# Fitting a helical minibinder to Kluyveromyces KLLA0F16731p

The site on KLLA0F16731p, a Kluyveromyces protein, poses a problem of mixed chemistry. Along a largely helical surface, aliphatic side chains lie among amides and charged groups. A binder must cover the greasy parts while leaving their polar neighbours either a partner or access to water.

Target sequence: MTTSTADKMLKTLFVSLLDKNDRPLLVHAMDTESSQLEIKYNVLSNLALDYFGETTKGNMDAPPFYLFEMHEIVVYGEYLGQKGLKIVIGFNMREDDAIVPFFQKVKLYYLKSVINPFNDDWINQIRHKLDTLQLD

The starting binder has 80 residues and two main helices: SRKNYTRRERREIERLKRELRDIIPVMERMMRGYAREIRALKARGGRSPGARRAIAELKKRYARKKRAAQFARGVIAAFS

Predicted structure:
């Protein structure tokens, strides 16, 4: 069942990428310039990791799923099992279907970046793509 | 004044501090749960490869949560 509000637009608040050792590769705030807010998103990303283990139970290719909501941030996760990558994205509302395209874009940015053997700056390339992304 | 923050930035900082204060107890409760599970596995003869892997995973989760709680407390203190 999808819950949506016609008067409120889905807005992406942060995107985090964590490696197979659960180390943050990127924690990116979408609509703020303040590094203080990225601190909160780092903590939320750490909390999200514990919800992955409980929900996925080792399913390496599970689709994006709801993890938790805290302080008006709805957090979803997806596990890209073949690479050991965990993608954590926070949104302003719960939209189990509408968030899927954003996860697909982030996965594509990641996969394109890591396949290129001359791309030593892939994290910054992903950050730039996220800065220019117009999805709310 | 504390550093040259705008009014919006000051509101965001105070909100951050409140939110971190709310999150820390959650993390510490998870840590206590992990510690309890580790003790239970050891008490049941946790020498099998499966039990050892479970204990190692729980220890990793415990340490990660401990670092996050310490970091959050440090942030609150830095903005006090």
């Amino acid at each position: 069942m999808t819950t949506s509000t016609a008067d409120k637009m889905l807005k992406t608040l942060f995107v985090s990428l964590l490696d197979k050792n659960d180390r943050p590769l990127l924690v990116h705030a979408m609509d703020t310039e303040s590094s203080q807010l990225e601190i909160k998103y780092n903590v939320l990303s750490n909390l999200a990791l514990d919800y992955f283990g409980e929900t996925t139970k080792g399913n390496m290719d599970a689709p994006p799923f709801y993890l938790f909501e805290m302080h008006e941030i709805v957090v979803y996760g997806e596990y890209l099992g073949q690479k050991g990558l965990k993608i954590v994205i926070g949104f302003n509302m719960r939209e189990d279907d509408a968030i899927v395209p954003f996860f697909q874009k982030v996965k594509l940015y990641y996969l394109k970046s890591v396949i290129n053997p001359f791309n030593d700056d892939w994290i910054n390339q992903i950050r730039h793509k996220l800065d220019t992304l117009q999805l709310d | 004044s504390r550093k040259n923050y705008t009014r919006r930035e000051r509101r965001e900082i105070e909100r951050l501090k409140r939110e971190l204060r709310d999150i820390i107890p959650v993390m510490e409760r998870m840590m206590r749960g992990y510690a309890r599970e580790i003790r239970a596995l050891k008490a049941r003869g946790g020498r099998s490869p499966g039990a050892r892997r479970a204990i190692a995973e729980l220890k990793k989760r415990y340490a990660r949560k401990k670092r996050a709680a310490q970091f959050a407390r440090g942030v609150i203190a830095a903005f006090s």

All structures and binding outcomes here are computed rather than measured. Each mutant is built from, and compared with, the best design so far, called the reference.

## R15Y/K60F/R64K/F79W

With R15Y/K60F/R64K/F79W applied, binding is predicted to be reduced. Aromatic rings replace positive charges on both helices, while helix 2 also trades an arginine for lysine and enlarges an existing ring. Neither this mutant nor the starting design can be placed reliably on the target, so contacts cannot explain the difference. The start remains the reference.

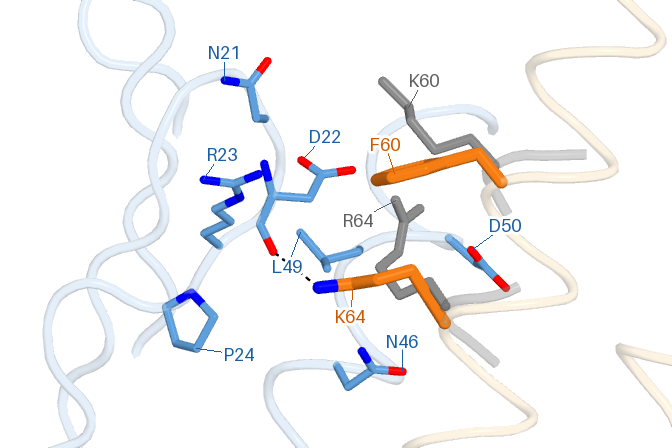
R64K and K60F near target D22, N46, L49 and D50, with old side chains gray, new ones orange and target residues blue. The close-ups each come from a single predicted structure, whose polar contacts are dashed; a bond that most other predictions lack is treated as absent in the text.

## E19D/F71Y

The predicted effect of E19D/F71Y on affinity is beneficial. The binder now has a well-defined placement. On helix 1, D19 forms a salt bridge with target K40 and rests against target H71; on helix 2, Y71 covers target I39 and V43. The shorter acid may hold its charge in a better position, though the tyrosine could also be responsible. Both are carried forward.

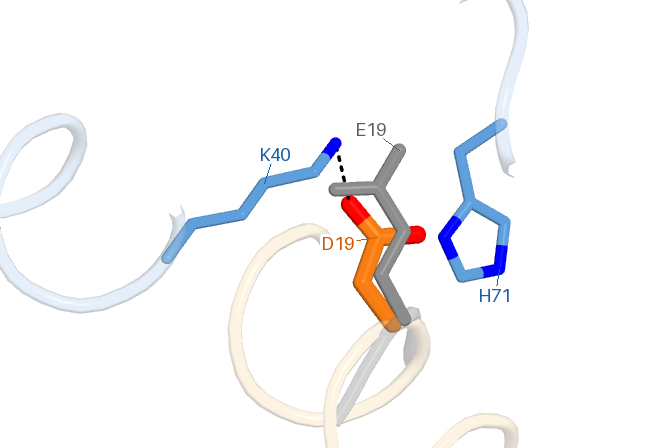
E19D beside target K40 and H71.

## L16I/R44G/R67E/V75A

For modelled binding, L16I/R44G/R67E/V75A is highly beneficial. On helix 1, L16 lies against target Q36, I39 and K40, whereas I16 meets Q36 and L37. On helix 2, A75 keeps valine's contact with target I39, while Y71 gains target N42 and F79 gains target Q36 and I39. Binder positions 44 and 67 have no consistent partner before or after. The smaller alanine may let helix 2 settle closer, but its contribution is not isolated. All four substitutions enter the reference.

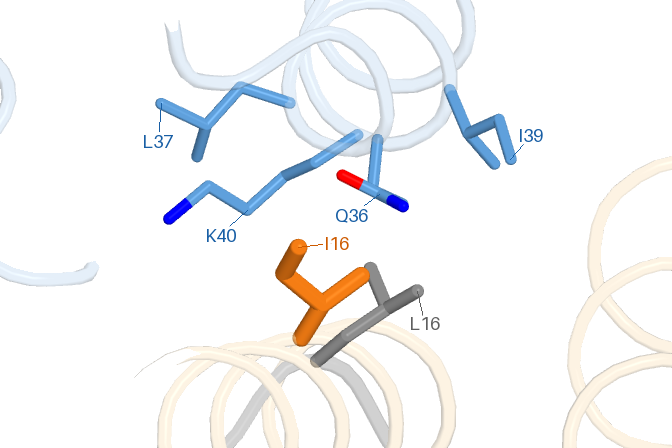
L16I among target Q36, L37, I39 and K40.

## R15K/I16L/D19N/Y71D

The R15K/I16L/D19N/Y71D mutant is predicted to bind far more weakly than the reference, and no reliable complex emerges. D19N removes the charge paired with target K40, while Y71D puts a carboxylate where a ring covers target I39 and V43. Either could be costly. Reversing the change at binder position 16 may add to the loss, whereas R15 has no lasting contact to lose. The reference stands.

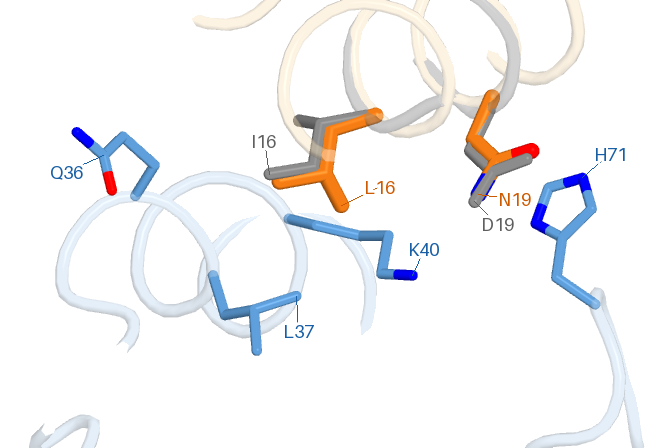
I16L and D19N overlaid on the reference pose, with target Q36, L37, K40 and H71.

## E12R/D19N/M30H/K60E

There is reason to expect that E12R/D19N/M30H/K60E makes binding much weaker. In the reference, E12 hydrogen-bonds to target S34, D19 pairs with target K40, M30 lies against target L47, D50 and Y51, and K60 grazes target K20 and D22. The mutant disturbs all these positions and has no dependable placement. The lost salt bridge is one plausible cause among several, and nothing is kept.

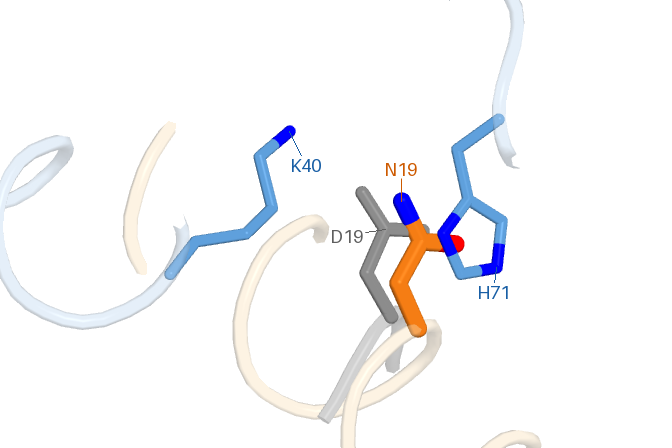
D19N overlaid on the reference pose, with target K40 and H71.

## D22Y

Under D22Y, predicted affinity goes down sharply. The binder's D22, on helix 1, hydrogen-bonds to target H71; tyrosine leans against that histidine without making the bond. This single substitution suggests that a small polar partner suits the histidine better than extra aromatic surface does. The aspartate stays.

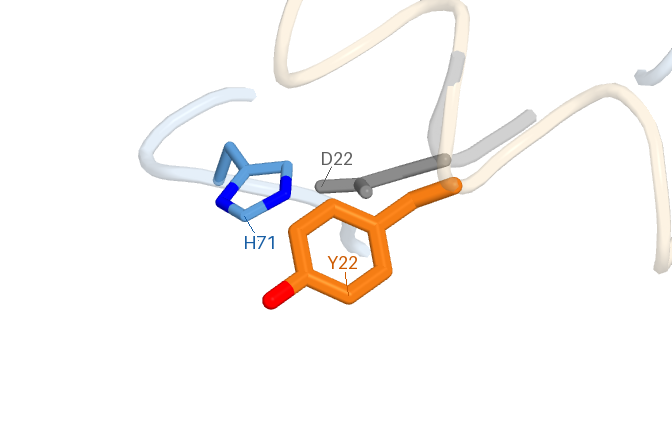
Binder D22Y beside target H71.

## I23L

With I23L applied, binding is expected to be roughly maintained. I23, on helix 1, sits against target V43, L44, M70 and H71. Leucine loses the histidine but retains the hydrophobic partners, so this patch appears to accept either isomer. With no clear gain, the reference keeps I23.

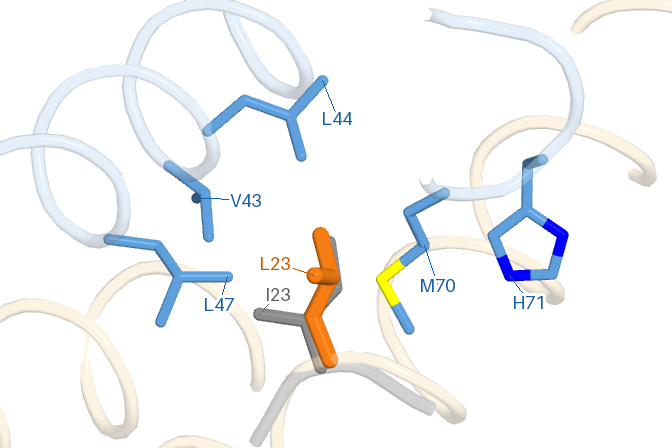
I23L among target V43, L44, L47, M70 and H71.

## E12A/D19Y

The computed effect of E12A/D19Y on affinity is severely detrimental, and the binder's placement becomes uncertain. Alanine cannot reproduce the hydrogen bond from E12 to target S34, and tyrosine replaces the charged partner of target K40 with a bulky neutral ring. The result fits a need for D19, although the two helix 1 changes cannot be separated. Both are discarded.

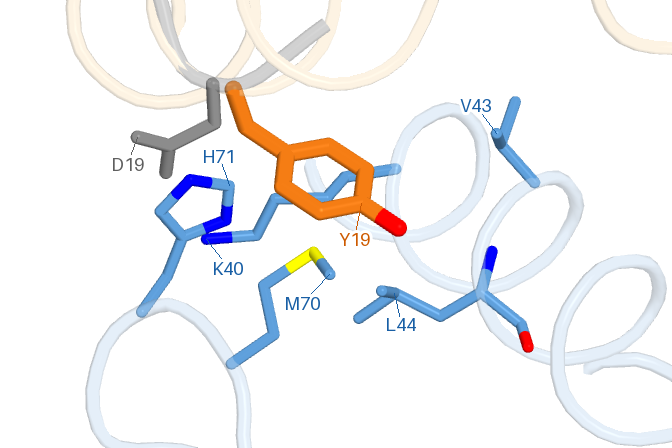
D19Y overlaid on the reference pose, with target K40, V43, L44, M70 and H71.

## I13Y

For predicted binding, I13Y is harmful. On helix 1, I13 only brushes target Q36, whereas tyrosine makes fuller contact, and the binder's D22 also settles against target H71. These additions do not explain the decline, a reminder that more contact need not mean a better design. I13 is retained.

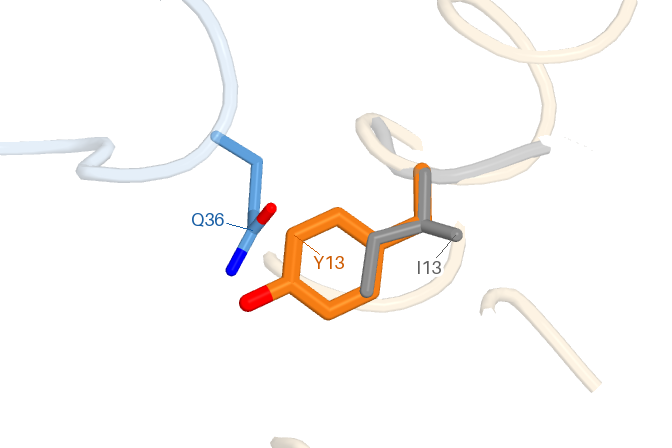
I13Y beside target Q36.

## A75L

The A75L mutant's modelled binding is far weaker than that of the reference. A75 faces target I39 from helix 2, and with leucine there the model finds no trustworthy arrangement. Space is probably limited: alanine fits, valine is accommodated in an earlier reference, and the longer leucine may push the helix away. A75 stays.

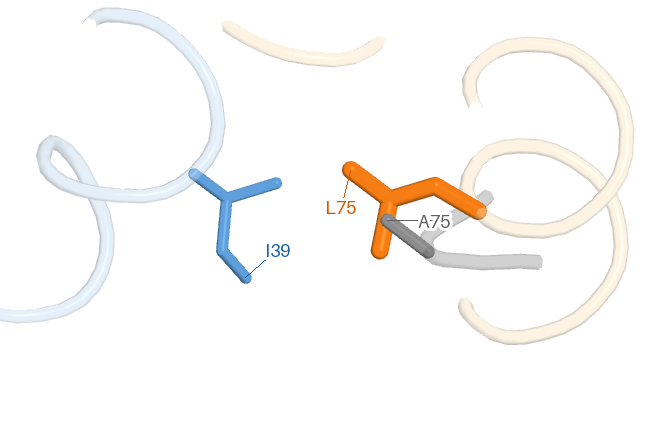
A75L beside target I39.

## I16L/D19E/I23L/A75V

There is reason to expect that I16L/D19E/I23L/A75V greatly weakens binding. Each change is conservative, yet together they leave no reliable fit to the target surface around Q36, I39, K40 and V43. Binder L16 and V75 occur in an earlier, well-placed design, and I23L alone is neutral. Suspicion therefore falls on D19E, whose extra methylene may misalign the salt bridge to target K40, though a combined effect is possible. The reference is unchanged.

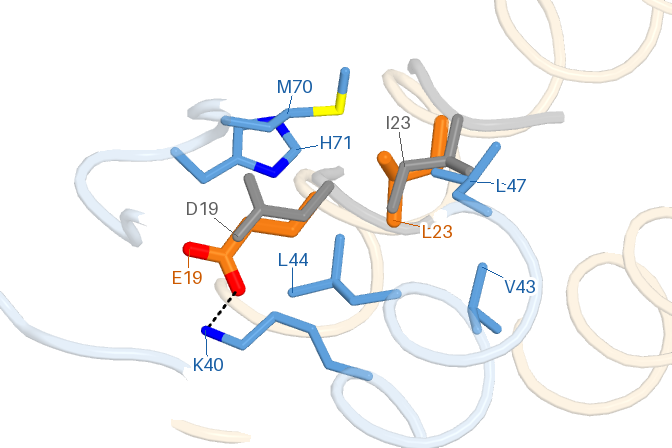
I23L and D19E with target K40, V43, L44, L47, M70 and H71.

## A68S

Under A68S, predicted affinity goes up. Both side chains rest against target N46 from helix 2, and across on helix 1, M27 gains contact with target N46 and L47. A small hydroxyl plausibly suits the neighbouring amide, but no hydrogen bond between them is seen, so the benefit may come from a subtle reseating of the helices. S68 is carried forward.

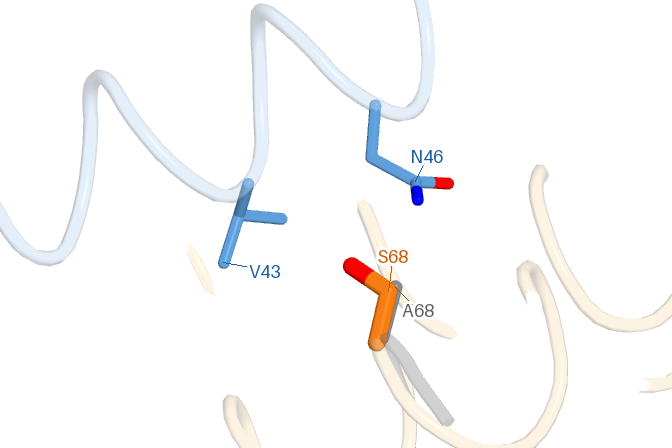
A68S beside target V43 and N46.

## Y5F/R8L/I16K/K65N

With Y5F/R8L/I16K/K65N applied, binding is predicted to be greatly reduced. On helix 2, K65 hydrogen-bonds to target N46, including its backbone, and forms a salt bridge with target D50. The shorter, neutral N65 offers only a hydrogen bond to D50, a likely source of the loss.

K16 retains target Q36 and L37 and bonds to target S34, while E12 loses its own bond there. L20 shifts from target V43 to I39, V26 gains target L47, and M27 loses target N46. The binder's loop residue 5 gives up a faint touch on target Q36, and residue 8 stays unengaged. None of the substitutions is kept.

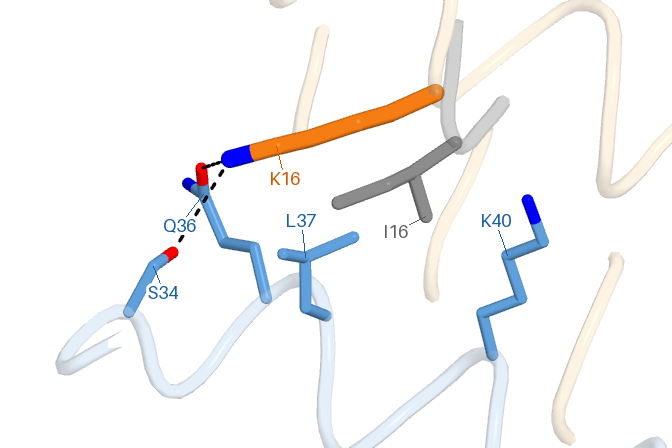
I16K among target S34, Q36, L37 and K40.

## E12R/I23L/P25G/M27Q

The expected effect of E12R/I23L/P25G/M27Q on affinity is beneficial. All four lie on helix 1. R12 rests against target S34 in place of glutamate's hydrogen bond, and L23 preserves contact with target V43, L44, M70 and H71. Where M27 covers target V43, N46 and L47, Q27 merely skims the first two. L20 gains target I39 and K40, while M30 loses target Y51.

Binder position 25 has no steady partner either way, but removing proline could relieve strain in the helix. No single substitution can take the credit, and all four join the reference.

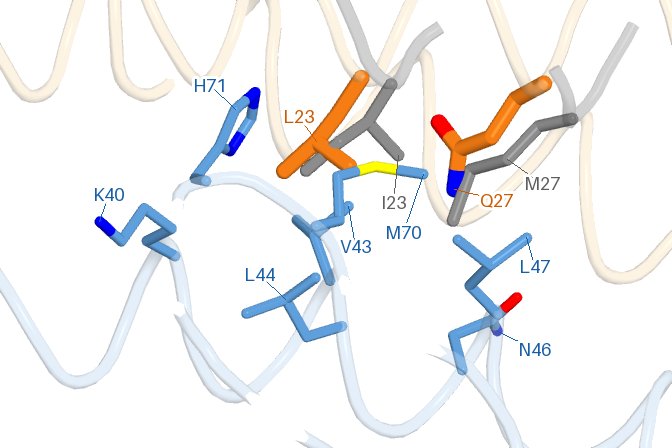
I23L and M27Q with target K40, V43, L44, N46, L47, M70 and H71.

## R12K/R61H

For computed binding, R12K/R61H is very harmful, leaving no credible placement. In the reference, R12 meets target S34, and R61 on helix 2 just reaches target D50. Histidine may weaken the attraction to that acid, but such modest contacts do not readily explain so large a loss. Both arginines stay.

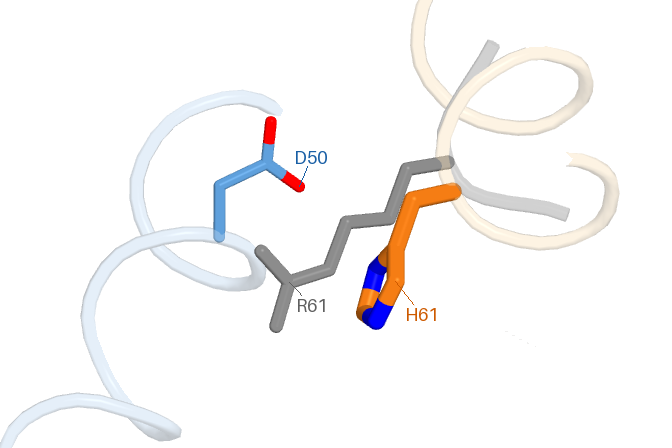
R61H overlaid on the reference pose, with target D50.

## R12K/S68H

The R12K/S68H mutant is predicted to bind much more weakly than the reference. K12 keeps only a trace of arginine's contact with target S34, while H68 stays against target N46 and adds a hydrogen bond to it. Histidine may be too bulky here, but R12K also appears in the previous mutant and could account for both losses. Neither is adopted.

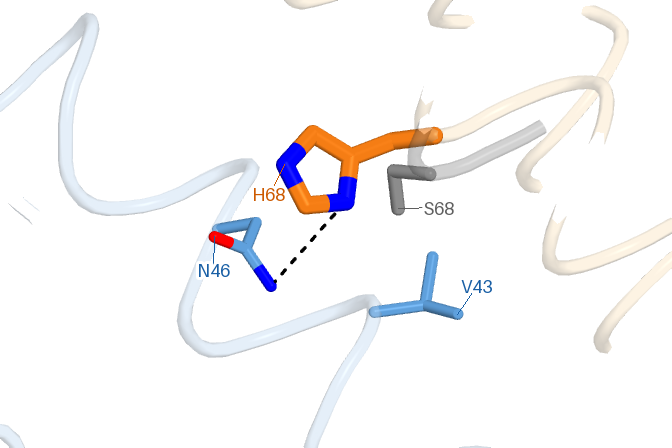
S68H beside target V43 and N46.

## L20M/Y71T

There is reason to expect that L20M/Y71T makes binding far weaker. On helix 1, M20 preserves leucine's contacts with target I39 and K40, but on helix 2, T71 loses tyrosine's hold on target I39, N42 and V43. Binder R12, K65 and S68 also lose packing against target S34, D50 and N46, respectively. New contacts from binder Q27 and K65 around target L47 apparently do not compensate. The missing ring is the likelier cause, and the reference stands.

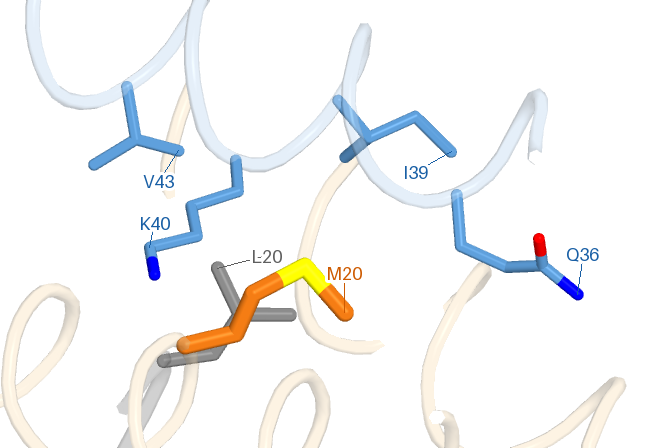
L20M among target Q36, I39, K40 and V43.

## L20A/L23V

Under L20A/L23V, modelled affinity falls steeply, and the complex is no longer well defined. Both substitutions shorten helix 1 side chains: L20 covers target I39 and K40, and L23 reaches target V43, L44, M70 and H71. Alanine and valine together probably leave this largely hydrophobic centre underfilled. Both leucines are retained.

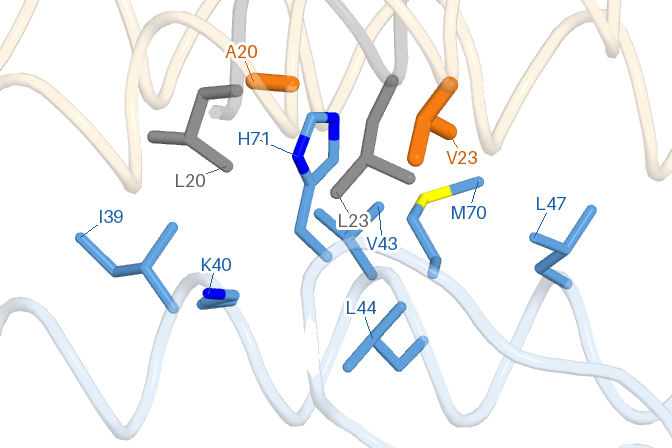
L23V and L20A with target I39, K40, V43, L44, L47, M70 and H71.

## The final design and what the target wants

The best design is the E12R/I23L/P25G/M27Q mutant, which also inherits E19D/F71Y, L16I/R44G/R67E/V75A and A68S. It has a confidently modelled interface and is predicted to bind far better than the start.

Final sequence: SRKNYTRRERRRIERIKRDLRDLIGVQERMMRGYAREIRALKAGGGRSPGARRAIAELKKRYARKKESAQYARGAIAAFS

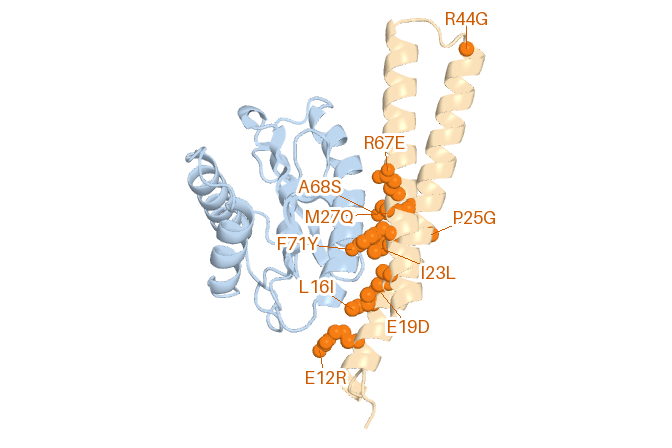
The whole final complex, with the target pale blue, the binder pale orange and side chains that differ from the start as orange spheres.

On helix 1, the predictions favor substantial aliphatic side chains: I16 against target Q36 and L37, L20 against target I39 and K40, and leucine or isoleucine at position 23 against target V43, L44 and M70. Short acids border them, with D19 paired to target K40 and the binder's D22 bonded to target H71. Further along, V26 and M30 cover target L47.

On helix 2, they favor an aromatic Y71, a small A75 and the ring of F79 around target I39, with serine at position 68 beside target N46. Long, positively charged residues meet the target's acids, R64 pairing with target D22 and D50, and K65 with D50. Binder Y34 also hydrogen-bonds to that aspartate, although it is never varied.

The predictions disfavor tyrosine at binder positions 13 and 22, and leucine at 75. With less certainty, because these substitutions come in groups, they also argue against replacing D19 or K65, removing the ring at 71, shrinking the central leucines, or placing lysine at 12 or histidine at 68. Overall, they favor side chains matched in length and charge over those that simply add contact.